Mutations in a nanobody designed against an Activator of Hsp90 ATPase-like protein

The target was the Activator of Hsp90 ATPase-like protein of Stackebrandtia endophytica, or possibly one domain of it.

Target sequence: MTRPARHYGTFQPEEAVKPLELVSPRPGILEVRTVWRNQTTTMVTITDPDVHIDIQWADGWADNPASWRYAITNAALHLYRQGEVRICDG

Starting nanobody (the binder), numbered sequentially along the chain: EVQLQESGGGLVQAGGSLRLSCAASGSLSDFNVMGWYRQAPGKQREVVAVILSGGITNYVDSVKGRFTISRDNAKNTVYLQMNSLKPEDTAVYYCNVGDLFDPDEEEWGKGTLVTVSS

A model of the two together, with the target as the first chain:
Amino acid sequence: MTRPARHYGTFQPEEAVKPLELVSPRPGILEVRTVWRNQTTTMVTITDPDVHIDIQWADGWADNPASWRYAITNAALHLYRQGEVRICDG
Amino acid sequence: EVQLQESGGGLVQAGGSLRLSCAASGSLSDFNVMGWYRQAPGKQREVVAVILSGGITNYVDSVKGRFTISRDNAKNTVYLQMNSLKPEDTAVYYCNVGDLFDPDEEEWGKGTLVTVSS
Repeated sequence: MTRPARHYGTFQPEEAVKPLELVSPRPGILEVRTVWRNQTTTMVTITDPDVHIDIQWADGWADNPASWRYAITNAALHLYRQGEVRICDG
Repeated sequence: EVQLQESGGGLVQAGGSLRLSCAASGSLSDFNVMGWYRQAPGKQREVVAVILSGGITNYVDSVKGRFTISRDNAKNTVYLQMNSLKPEDTAVYYCNVGDLFDPDEEEWGKGTLVTVSS
């Protein structure tokens, strides 16, 4: 697949030291990405967001409290359902 | 390290309102997740509301539309506005701040008791 990833925007553009981005690298896949140790990394992958919403947290990120993880995935799904591409500014 | 102190708890009649405040001893600008939790007698601590840097919020279903989490970075303070209070909201309320990238930097307040009478 050669289609460029679709960017849905950042969760924390104003105050985040390390912004979170919602990206759809291909149909049916959402990734919440961040910069960690100078590398772009995927925190969580959401598969089939319009059908069965399958959530897979990457190693290490799954150790965050469930309440924080729910806030992230709920925010990601909210941005996705808006159908908007937001400018990533930082 | 930051120390957190809650205030604003107390006894209130059902249907009433309270505003909880959580004052930090230092800057909150390095924390990217903040929240309010509560623990009723004999129950495990549960999340009430979470706010991410940038203002995105999440609430437990039982408080949606009644409670609002907010923050004021200039005052290093996190708030919980609690409206239409019910007896089942009775609990000790705790403030929490953290860093998604270093969960060991999580800090808890001492708690403030909210009692809602019928």

Every structure and binding outcome described here was computed rather than measured.

1. G54W, in the binder's CDR2, gave a far better predicted binder than the starting design. Glycine had only grazed target Q12 and E15. Tryptophan lay against target F11, P13, V17, P19 and L20 and hydrogen-bonded to the backbone of K18. Its indole probably suited this largely nonpolar stretch by offering both a broad ring and a hydrogen-bond donor. Nearby, binder S53 gained a main-chain hydrogen bond with target E14, while binder L52 and I56 met the target helix at I72 and A71, respectively. This mutant became the baseline.

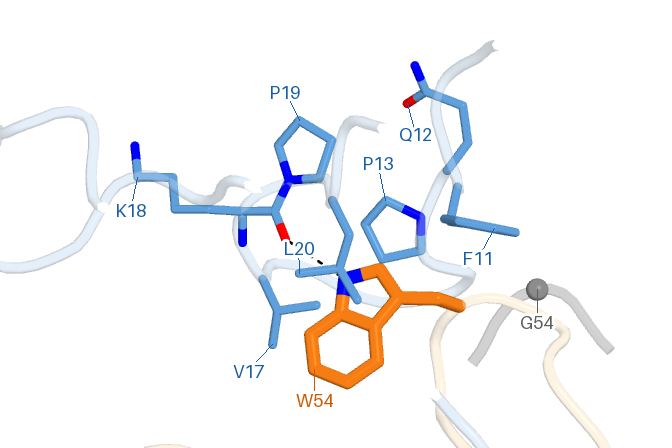
G54W beside target F11, P13, V17, K18, P19 and L20, with the old side chain gray, the new one orange and target residues blue. Throughout, dashed lines are the polar contacts of just the one model drawn; the description keeps to bonds found in a majority of the models.

2. With D102P, in CDR3, the nanobody was a much poorer predicted binder than the baseline. The aspartate had made no lasting contact with the target, and the mutant could not be placed reliably, so contacts did not explain the loss. Proline restricts the backbone and may have altered the loop's shape.

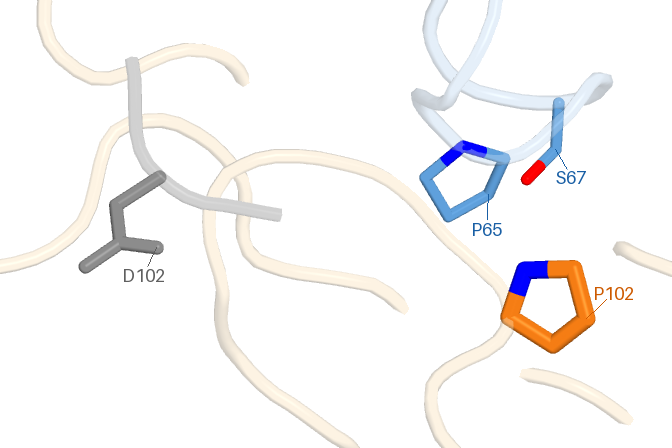
D102P laid onto the baseline pose, near target P65 and S67.

3. W54G + D99H, in CDR2 and CDR3, produced a far poorer predicted binder. No dependable binding pose emerged. Binder D99 had only brushed target N64 and W68, whereas W54 had covered the nonpolar stretch from target F11 to L20. Removing the indole could have been sufficient, so the histidine's effect remained unknown.

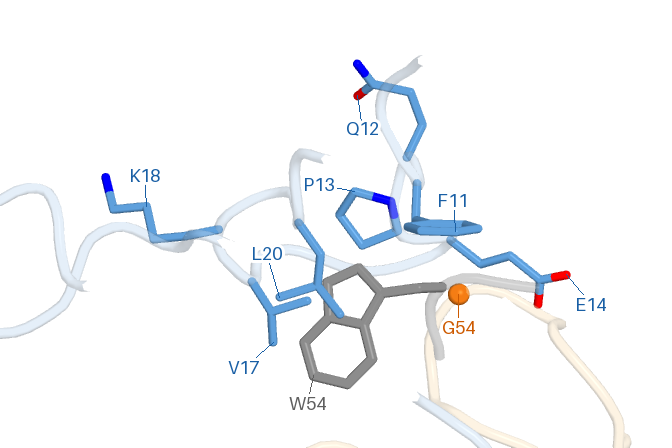
W54G laid onto the baseline pose, with target F11, P13, V17, K18 and L20.

4. The mutant W54G + D99S was also a much poorer predicted binder. Its position on the target was again uncertain. A small, neutral serine at binder position 99 thus failed to compensate for the missing tryptophan, although it may have been harmless in itself.

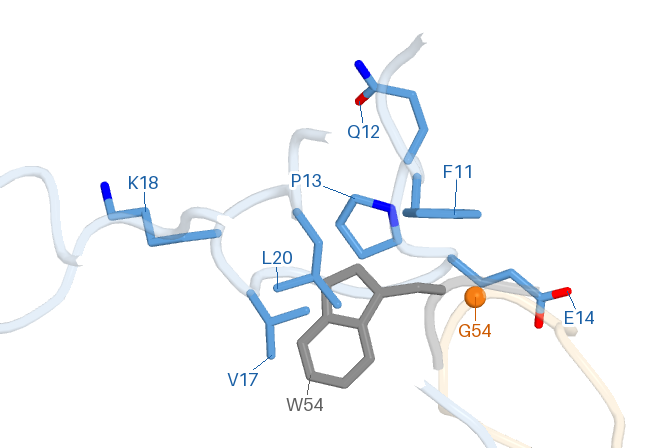
W54G superimposed on the baseline pose, beside target F11, P13, V17, K18 and L20.

5. L100I, in CDR3, left the nanobody an about equally good predicted binder. Leucine had rested against target M43, N64 and I72. Isoleucine lost that packing but kept the main-chain hydrogen bond to N64, and a salt bridge from binder R71 to target E15 also disappeared. The lost contacts apparently mattered little here. The baseline kept its leucine.

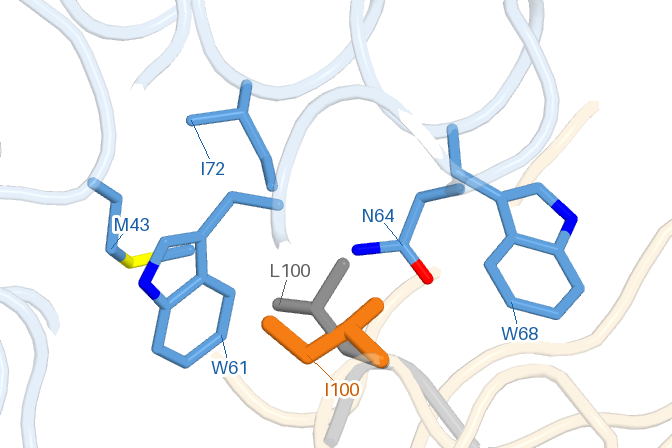
L100I among target M43, W61, N64, W68 and I72.

6. A far poorer predicted binder resulted from D104P, in CDR3. Like binder D102, this aspartate had no persistent partner on the target, and its replacement left the pose unresolved. Contacts offered no explanation, though a change in loop conformation was again plausible.

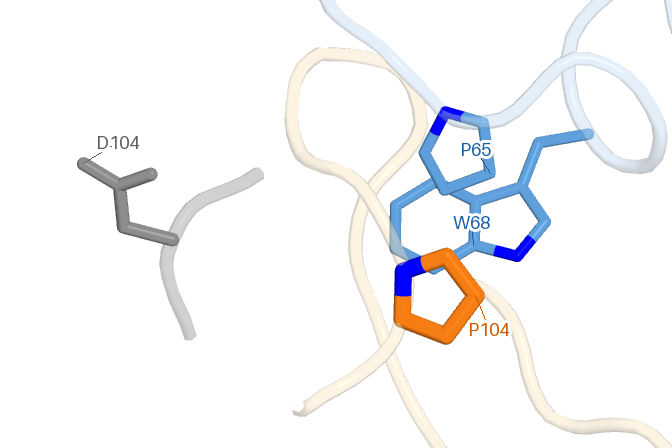
D104P laid onto the baseline pose, near target P65 and W68.

7. S29T + W54G, in CDR1 and CDR2, made a much poorer predicted binder. Binder residue 29 stayed peripheral, skimming target V17 instead of E15, while G54 scarcely reached target P13 and E15. The contacts that binder L52, S53 and I56 had gained in the first mutant vanished too. This reversal suggested that the tryptophan also seated its neighbours in CDR2, although the threonine's share was not isolated.

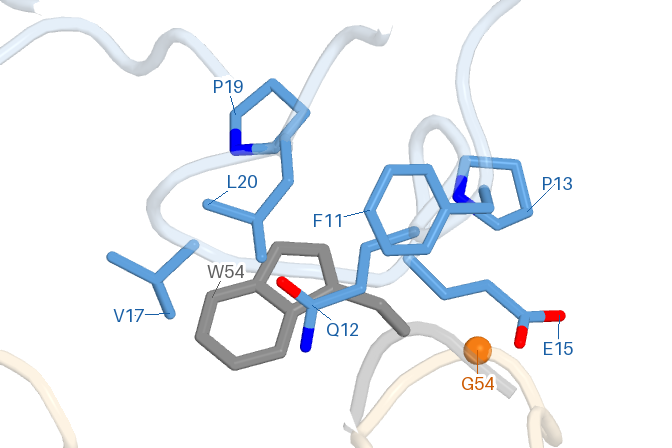
W54G facing target F11, P13, E15, V17, P19 and L20.

8. F101Y, in CDR3, was neither an appreciably better nor a poorer predicted binder. Tyrosine preserved the phenylalanine's packing against target T34, W36 and W61 and added a hydrogen bond to T34. Either ring seemed to suit the target's tryptophans, and the new bond may only have repaid the cost of taking a hydroxyl out of water. The baseline remained G54W.

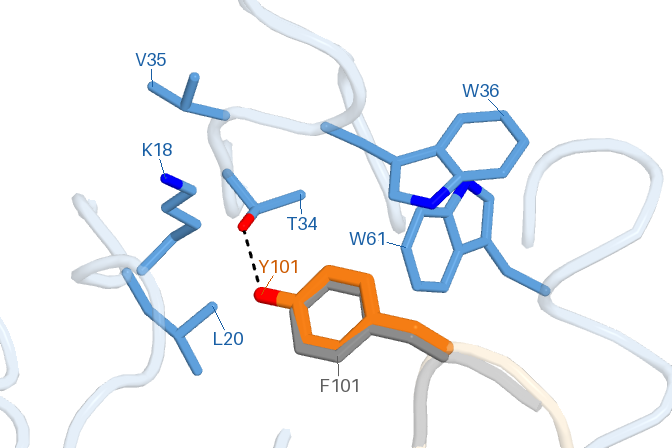
F101Y beside target T34, W36 and W61.

9. D102P + D104P, both in CDR3, yielded a better predicted binder. Where the aspartates had made no stable contact, binder P102 lay against target W36, G60 and W61, and P104 against target D63 and N64. Binder L100 exchanged target M43, N64 and I72 for W61 and W68, keeping its main-chain bond to N64. Each proline alone had been strongly unfavorable, so the gain belonged to the pair. Together they may have fixed a loop shape that neither supported alone, while removing negative charge near target D63. G54W + D102P + D104P became the baseline.

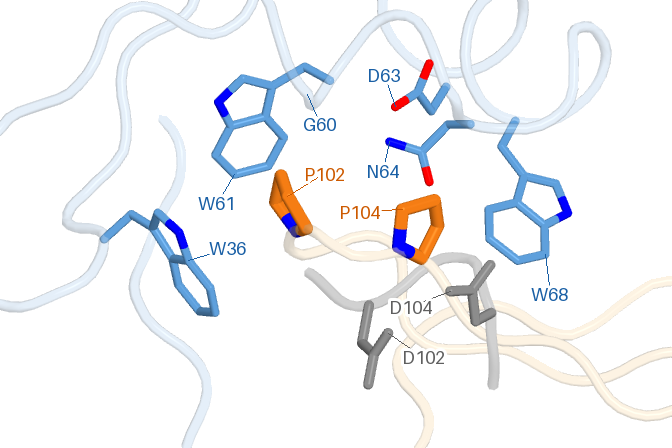
D102P + D104P with target W36, G60, W61, D63, N64 and W68.

10. P104H gave a poorer predicted binder than the new baseline. Histidine kept the packing against target D63 and N64 and added hydrogen bonds to N64 and the backbone of G60. However, binder P102 lost target G60, and binder L100 slipped from target W61 back toward N64 and I72. The loop arrangement supported by the paired prolines was probably worth more than the added bonds.

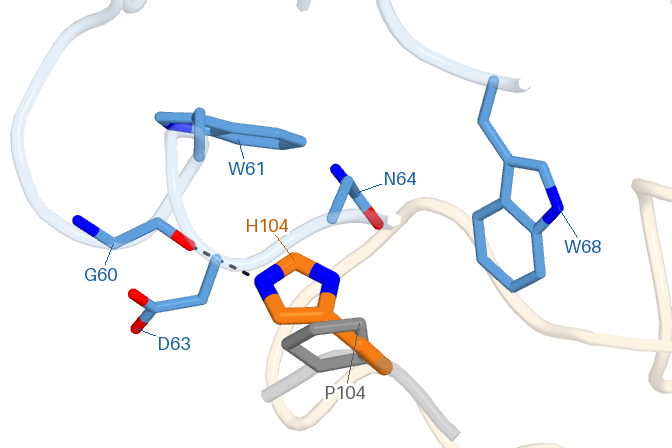
P104H near target G60, W61, D63 and N64.

11. The nanobody was also a poorer predicted binder with F101V. Phenylalanine had spanned target V17, W36 and W61, of which valine reached only W36. The main-chain hydrogen bond to target N64 passed from binder residue 100 to 101, suggesting a shift in the loop. Given that tyrosine had been tolerated, this site appeared to need the reach of an aromatic ring.

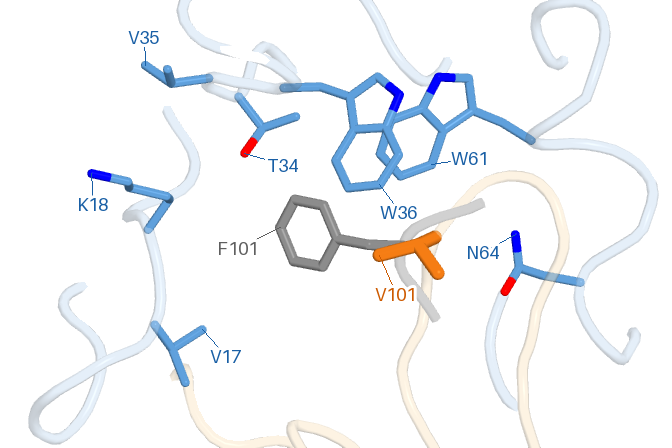
F101V among target V17, W36, W61 and N64.

12. L100Y turned the baseline into a far poorer predicted binder. Tyrosine retained the bond to target N64 and the contact with W68, but lay against N64 and P65 instead of W61. In the binder's framework, Y37 lost its hydrogen bond to target W68, and in CDR2, N58 lost target Y70 and N74. Since isoleucine had been tolerated earlier, the larger ring probably disturbed the nanobody's fit along the target helix, despite new packing by binder N32 and L52.

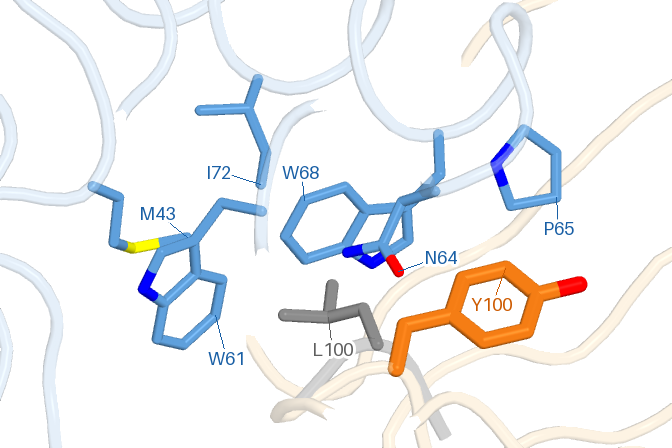
L100Y beside target W61, N64, P65 and W68.

13. W54F + P104R, in CDR2 and CDR3, was a much poorer predicted binder. No reliable pose was found. Phenylalanine lacks the indole NH available to bond with the backbone of target K18, while arginine broke up the binder's proline pair. Either change could have been responsible.

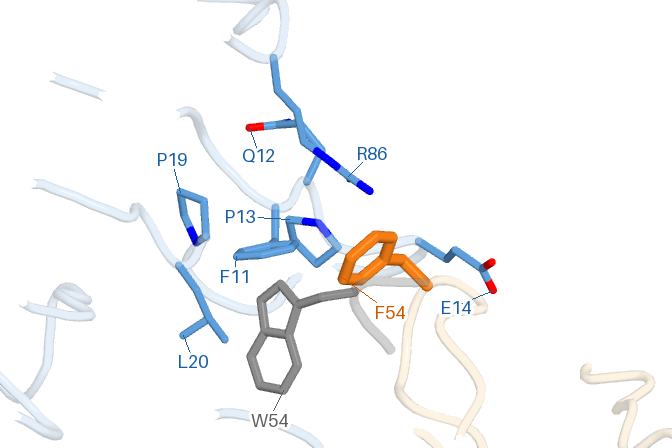
W54F laid onto the baseline pose, with target F11, Q12, P13, P19 and L20.

14. Combining L52R + G98M, in CDR2 and CDR3, gave a far poorer predicted binder. Binder L52 had leaned on target I72, and G98 had lightly touched target W68. The mutant had no trustworthy placement. A charge against the nonpolar helix face, or extra bulk beside W68, might have been at fault, but the two were not separated.

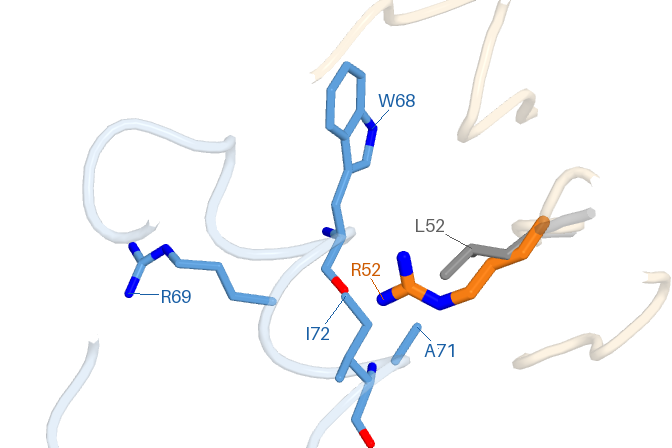
L52R laid onto the baseline pose, near target W68, R69, A71 and I72.

15. G98D + F101G, both in CDR3, likewise made a much poorer predicted binder. It adopted a different pose, in which binder D98 had no lasting contact. Binder G101 hydrogen-bonded through its backbone to target N64, but the ring's packing against target V17, W36 and W61 was gone. This agreed with the valine result, although the aspartate may have contributed.

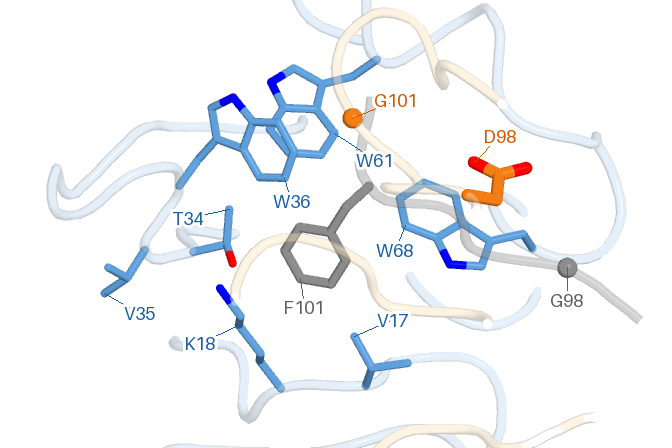
G98D + F101G with target V17, W36, W61 and W68.

16. A poorer predicted binder came from S29V + L100P, in CDR1 and CDR3. Valine, like serine, only grazed target E15. Proline kept the main-chain bond to target N64 and the contact with W68, but lost W61. The pose shifted, separating binder W54 from target P13 and V17, and binder N73 from target E15. The more central proline was the likelier cause, though neither mutation was tested alone.

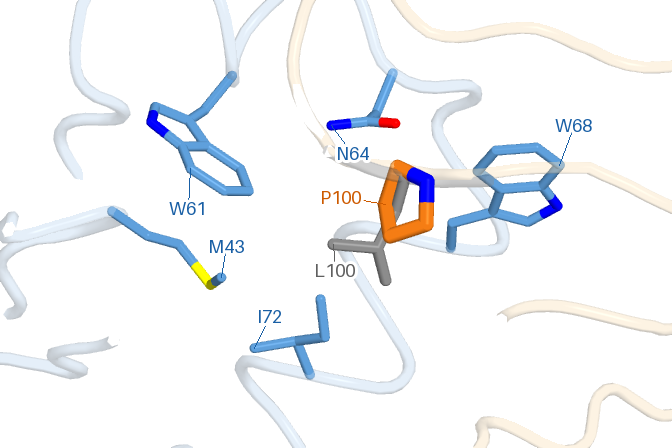
L100P among target M43, W61, N64, W68 and I72.

17. N58W + P104L, in CDR2 and CDR3, was a far poorer predicted binder. Its pose could not be established. Binder N58 had fitted against target Y70 and A71 and hydrogen-bonded to N74, an arrangement that tryptophan might have crowded. Leucine also broke the proline pair, so the cause remained ambiguous.

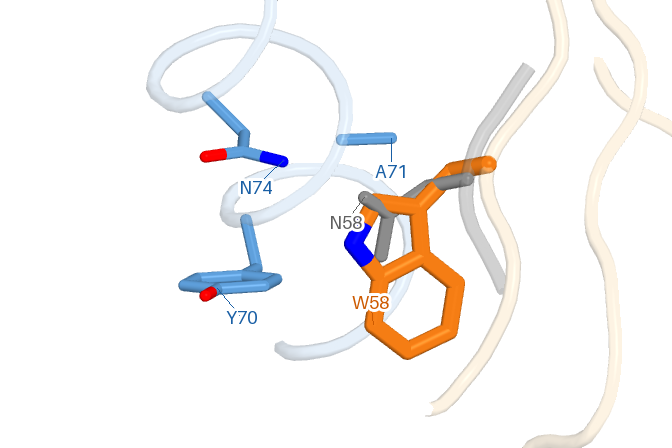
N58W laid onto the baseline pose, beside target Y70, A71 and N74.

The best design overall was the ninth mutant, G54W + D102P + D104P. It had a confidently modelled interface and was a far better predicted binder than the starting nanobody.

Final sequence: EVQLQESGGGLVQAGGSLRLSCAASGSLSDFNVMGWYRQAPGKQREVVAVILSWGITNYVDSVKGRFTISRDNAKNTVYLQMNSLKPEDTAVYYCNVGDLFPPPEEEWGKGTLVTVSS

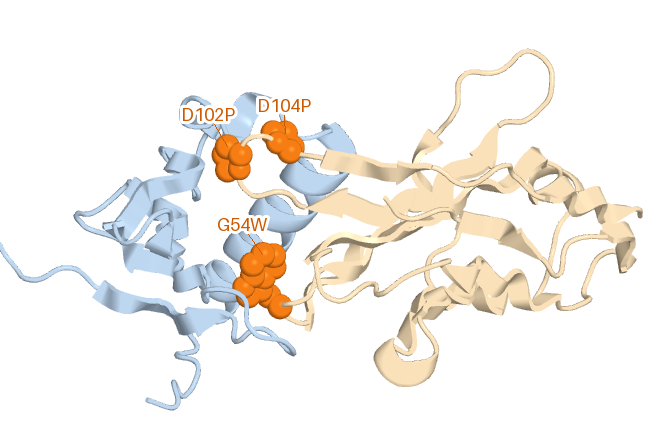
The final complex, with the target pale blue, the binder pale orange and the side chains that differ from the start as orange spheres.

Against this target, the predictions favored tryptophan at binder position 54, covering the nonpolar stretch from target F11 to L20 and bonding to the K18 backbone. Near target W36 and W61, they favored an aromatic ring at binder position 101 and prolines at both 102 and 104. Binder position 100 suited leucine, or isoleucine in the one background tested, with its backbone bonded to target N64. The target helix from S67 to A75 was met by the binder's nonpolar V33, V47, L52 and I56 and hydrogen-bonding Y37 and N58, although none was mutated alone. The predictions argued against glycine at binder position 54, a small residue at 101, tyrosine at 100 and either proline without its partner. Extra hydrogen bonds from binder positions 101 and 104 brought no predicted gain.